User: The target is a DUF3791 domain-containing protein from Bacteroidales: MISDLLLWNKIGRIIVLLSEHLNISSERALGIFYESDTCERLHDPETGLYLMGDLYIVNDVIRELQDKMG

The starting binder is an antibody Fv: VH: EVQLVQSGAEVKKPGSSVKVSCKASGGSSSIPRISWVRQAPGQGLEWMGGIFSPINIINYAQKFQGRVTITADESTSTAYMELSSLRSEDTAVYYCARLQPSSGGSGPFVDSWGQGTLVTVSS VL: NFMLTQPHSVSESPGKTVTISCTRSSGSISSKLVYWYQQRPGSAPTTVIYRGSKRPSGVPDRFSGSIDSSSNSASLTISGLKTEDEADYYCQSMDGGIFIEVFGGGTKLTVL

The two are predicted to dock like this:
């Protein structure tokens, strides 16, 4: 189980990487992350997603966005 | 269990500034996401702005843009909100609220609100 | 920029069910970004629903949240009403493009 502090710092890094990969502001990336199912899975210890590297999680968010666009 | 403890009530004159503090203590004392919300007497909740500390994202409601400054000091677990050029309509209770990850897998939510700080602006 | 509209007041008898609506004025409502707060007189708010339908630990399962995309609204439903449920209830959501939080005007629930 990851501590809240470590999880928040990981989320901070994920948001920066998202903003870079999508060429958008960090504020917009924060909103995209909070709206995602990936955000919920990252918080869920049963998924184990919090154990994966930052880029793995970023790619999950991007795949989710692509799937929603069709 | 975490508690957010805010600074005490203030009486201010129009045109002055007020700075309200919000300190996390008890359980988890991190303040990764703090929102500031006010409530005028007999009125509803009004968002003023917020800070996402890990990467220093700060957003303000357009109504307060230019008059409000939000900061956080993780080393003291304290967030601050300063409102300048006070007017009588700024009389309200000012709350801080902390968004925290929830164990159990459902995503973040506001897990703690400060007790509120009454700011009275009198002519 | 959008508004969230709630009825000013609702009332119902103990044991019955009440539903409080929250309608978004522009842009699509997102269940992942809808929150509900309870505020008793003289107290700070507390979260009763987050991310549209989820309950924090300690919130009774008689509190539920839902989204109706056809009416662009969220709803808080409280079944088995108790006198202790008498409070003000606020919905909240965010602008997904710019991370800006918006509260509804609030609903006073009276349990008679």

Where do they meet?

Model: All structures and outcomes here are computed predictions, with nothing measured experimentally. Numbering is sequential along the target, heavy chain (HC) and light chain (LC).

The site is mostly helical. The HC loops cover a hydrophobic patch including target Trp8, Ile15, Leu30 and Tyr34. The LC shares its edge and meets the target's acidic Glu35, Asp37 and Glu40.

User: What happens with LC R51N and K54N?

Model: Predicted affinity falls sharply. LC Arg51 forms a salt bridge with target Glu40 and hydrogen bonds to the backbone of Tyr34 and Ser36, while LC Lys54 only grazes Glu40. The candidate cannot be placed reliably, so its contacts are unknown. Losing positive charge beside an acidic patch is a plausible cause, though neither edit is isolated.

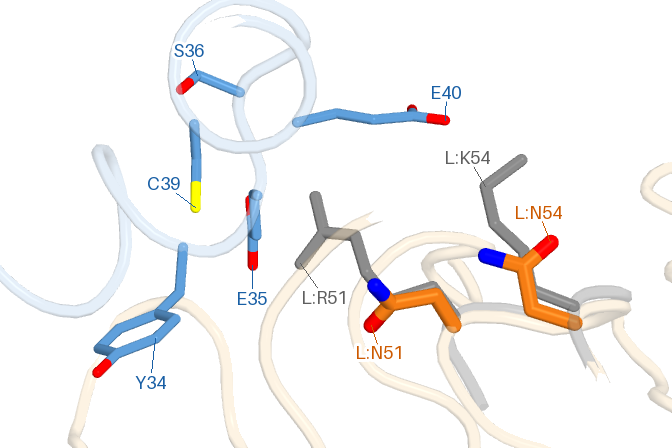
LC R51N and K54N near target Tyr34, Ser36 and Glu40, with old side chains gray, new ones orange and target residues blue. Dashes in these pictures mark polar contacts in a single prediction; only those that persist from model to model count as bonds in the text.

User: And HC P54V with P108I?

Model: This candidate underperforms the start in silico. HC position 54 stays marginal, while HC Ile108 keeps target His43 and trades Cys39 for Trp8 and Tyr34. HC Phe52 loses target Gly12, and LC Lys32 fits less closely against Glu40. Either proline may help hold its loop in shape.

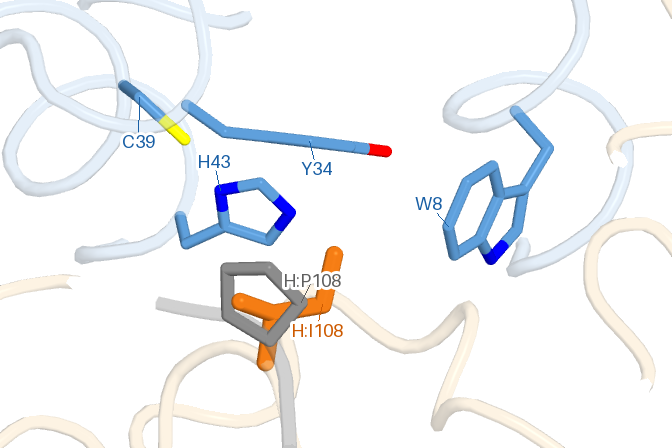
HC P108I with target Trp8, Tyr34, Cys39 and His43.

User: What does HC F52I do?

Model: It is predicted to destabilize the complex. In CDR-H2, phenylalanine spans target Trp8, Gly12, Ile15 and Leu30, whereas isoleucine reaches only Trp8 and Leu30. New hydrogen bonds from CDR-H3 apparently cannot make up for the broad ring.

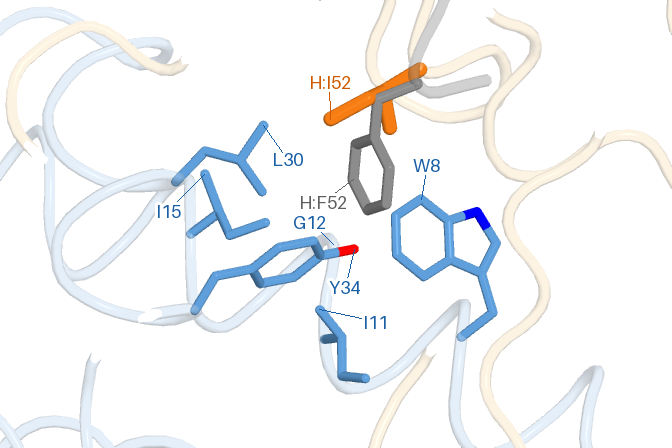
HC F52I with target Trp8, Gly12, Ile15 and Leu30.

User: How about HC S106N?

Model: Predicted affinity holds level. This CDR-H3 serine skims target Glu40, and asparagine merely skims Asp44 as well. The start remains the running best.

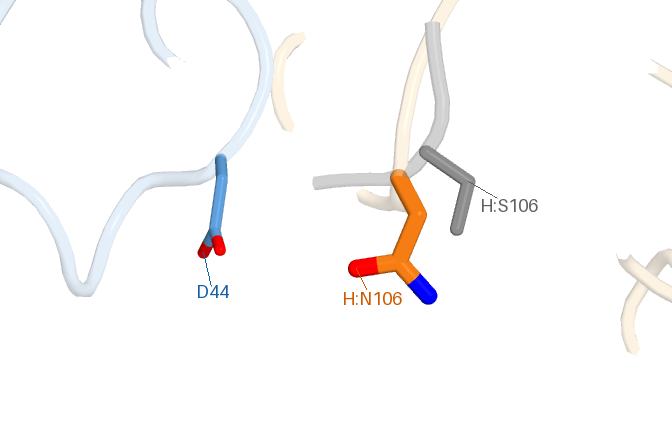
HC S106N with target Asp44.

User: What of HC P101E with LC R51K?

Model: Predicted affinity falls. HC Pro101 rests against target Trp8 and His43; glutamate keeps Trp8 and hydrogen bonds to Tyr34 and His43. LC Lys51 retains the salt bridge to target Glu40 but loses arginine's hydrogen bonds to the backbone. Charge alone may be insufficient there, although replacing the proline could also be responsible.

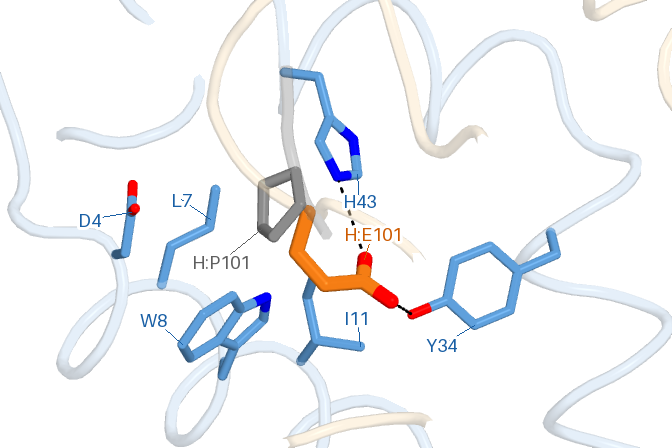
HC P101E with target Trp8, Tyr34 and His43.

User: How does LC L33S fare?

Model: It matches the running best in silico and is not kept. The CDR-L1 leucine touches target Tyr34 and Glu35, and serine only Glu35. LC Ser30 also loses its hydrogen bond to Glu35, but HC Pro108 picks up Tyr34, perhaps compensating.

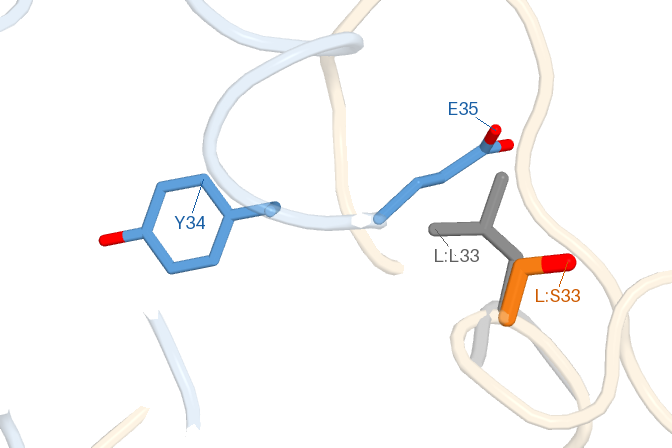
LC L33S with target Tyr34 and Glu35.

User: And HC P54Y?

Model: The edit is predicted to destabilize the complex. Proline only brushes target Trp8 and Gly12, while tyrosine lies against Leu5 and Trp8. However, HC Phe52 loses target Gly12, HC Ile55 loses Val16, and contacts around Tyr34 shift. Both candidates replacing this proline do worse, suggesting that it positions its CDR-H2 neighbors.

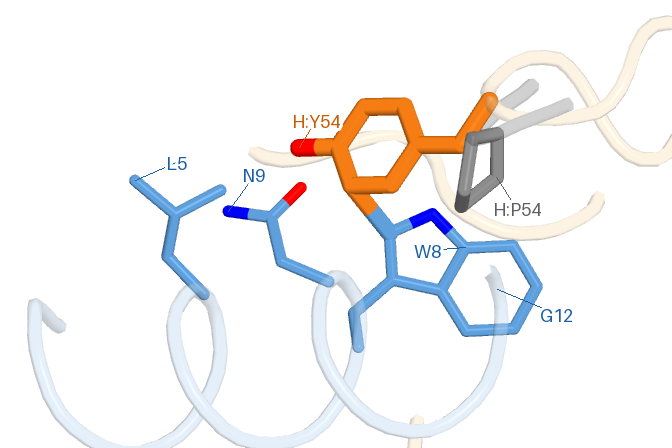
HC P54Y with target Leu5, Trp8 and Gly12.

User: What about HC R33M with I57L?

Model: Predicted affinity rises, making this candidate the running best. In CDR-H1, Arg33 has no stable target contact, whereas methionine reaches target Leu30. HC Leu57 meets target Ser26, Glu27 and Leu30, just as isoleucine does. Replacing a charge beside the hydrophobic patch probably helps, but the edits cannot be credited separately.

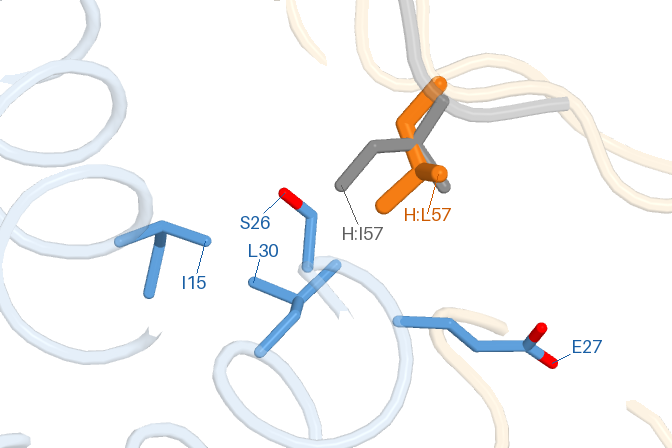
HC I57L with target Ser26, Glu27 and Leu30.

User: What comes of LC G96H with G97S?

Model: Predicted affinity is about the same, so neither is kept. The CDR-L3 glycines lightly touch target Gly31 and Glu27, respectively. Histidine settles against target Gly31 and hydrogen bonds to Glu35, while serine grazes Arg28. The added contacts do not explain the flat result.

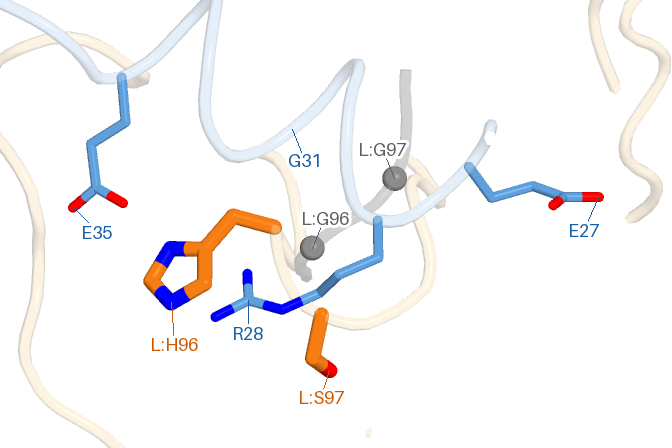
LC G96H and G97S with target Glu27, Arg28, Gly31 and Glu35.

User: And LC G96A with F99W?

Model: The pair is predicted to stabilize the complex, and both carry forward. Alanine sits more snugly than glycine against target Gly31. LC Phe99 has no persistent contact in the preceding running best, but tryptophan covers target Glu27 and Leu30. LC Met94 also gains target Leu30. Together the larger side chains seem to fill space along this helix.

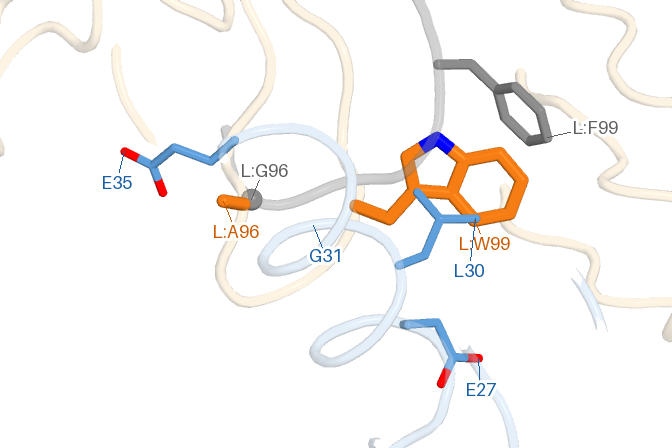
LC G96A and F99W with target Glu27, Leu30 and Gly31.

User: What does HC M33F do?

Model: It outperforms the running best in silico and takes its place. Methionine by now leans on target Tyr34, while phenylalanine bridges Trp8, Leu30 and Tyr34. This edit stands alone, so the gain belongs to it, probably because the ring fills the hydrophobic patch more completely.

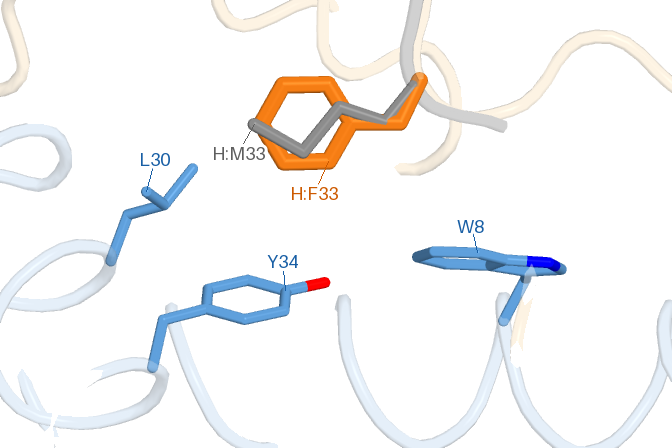
HC M33F with target Trp8, Leu30 and Tyr34.

User: How about HC S106K?

Model: Predicted stability is essentially unchanged, and serine stays. Lysine reaches target Asp44, where serine only skirts Glu40 and Asp44. No salt bridge appears, which may be why the added charge brings no benefit.

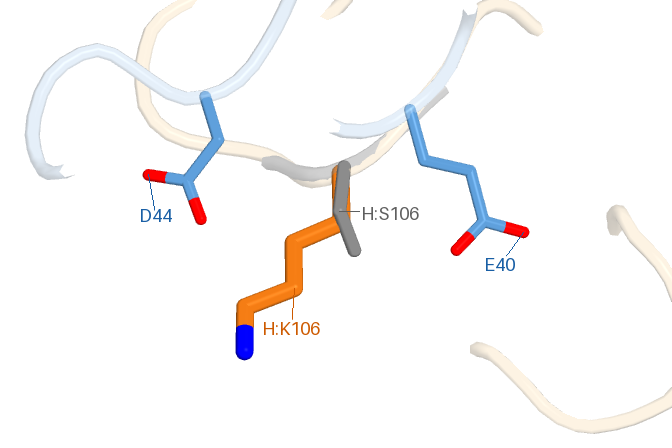
HC S106K with target Glu40 and Asp44.

User: What happens with HC G107N?

Model: The candidate ties in silico and is set aside. Glycine brushes target Glu40 and His43, while asparagine finds no lasting partner. LC Lys54 gains a salt bridge to target Glu40 as CDR-H3 loses some packing against Trp8 and Tyr34, so the changes may cancel.

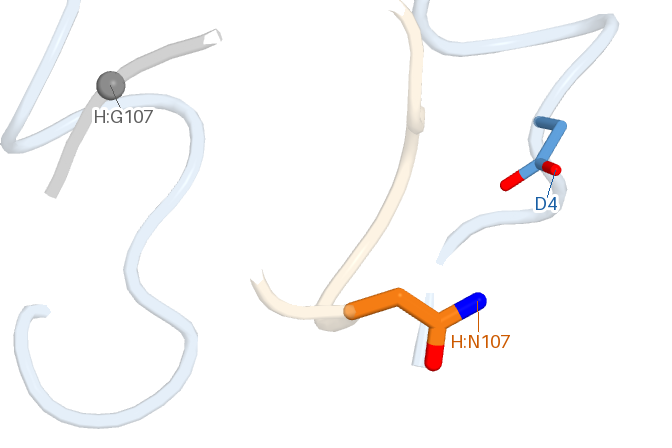
HC G107N with target Asp4, the old binder overlaid on the new pose.

User: And HC L99H with S106G?

Model: Predicted affinity hardly moves, leaving the running best in place. HC Leu99 nestles against target Trp8 and Tyr34, which histidine scarcely reaches, and HC position 106 stays peripheral. New contacts from LC Met94 to target Tyr34 and LC Lys54 to Glu40 may offset the loss.

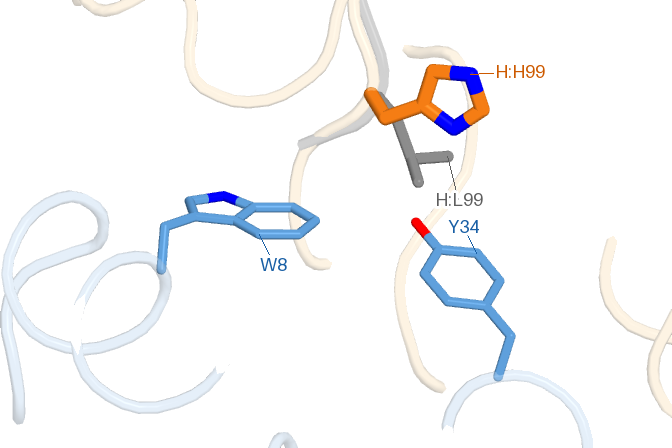
HC L99H with target Trp8 and Tyr34.

User: What about HC S28K with S103D?

Model: They are predicted to leave the complex about as stable, and neither is adopted. At HC position 28, a salt bridge to target Asp4 replaces a hydrogen bond, possibly an even trade. Neither residue at HC position 103 engages the target consistently.

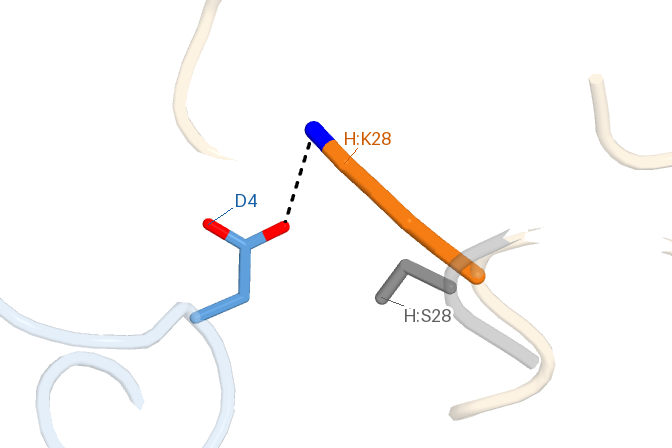
HC S28K with target Asp4.

User: Which design is best overall?

Model: It carries HC R33F and I57L with LC G96A and F99W. It far outperforms the start in silico, and its interface is modelled with confidence.

Its sequence is: VH: EVQLVQSGAEVKKPGSSVKVSCKASGGSSSIPFISWVRQAPGQGLEWMGGIFSPINLINYAQKFQGRVTITADESTSTAYMELSSLRSEDTAVYYCARLQPSSGGSGPFVDSWGQGTLVTVSS VL: NFMLTQPHSVSESPGKTVTISCTRSSGSISSKLVYWYQQRPGSAPTTVIYRGSKRPSGVPDRFSGSIDSSSNSASLTISGLKTEDEADYYCQSMDAGIWIEVFGGGTKLTVL

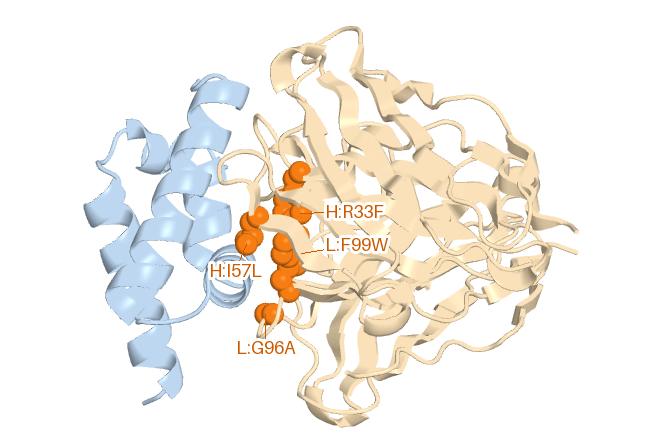
The whole final complex, with the target pale blue, the binder pale orange and side chains that differ from the start as orange spheres.

User: What does this target want from a binder?

Model: The predictions favor broad hydrophobic cover of target Trp8, Leu30 and Tyr34, led by aromatic rings at HC positions 33 and 52. Aliphatic HC Ile55 and Leu57 extend that cover, and small LC Ala96 paired with bulky LC Trp99 suits the helix around target Leu30 and Gly31. Beside the acidic patch, they favor positive side chains: LC Lys32 for target Asp37 and Glu40, and LC Arg51 for Glu40 and the nearby backbone.

They argue against shrinking HC Phe52 or replacing HC Pro54. Changing LC Arg51, HC Pro101 or HC Pro108 also looks risky, though that evidence comes from paired edits. Extra polar or charged groups at the rim, as at HC positions 28 and 106, bring no predicted gain.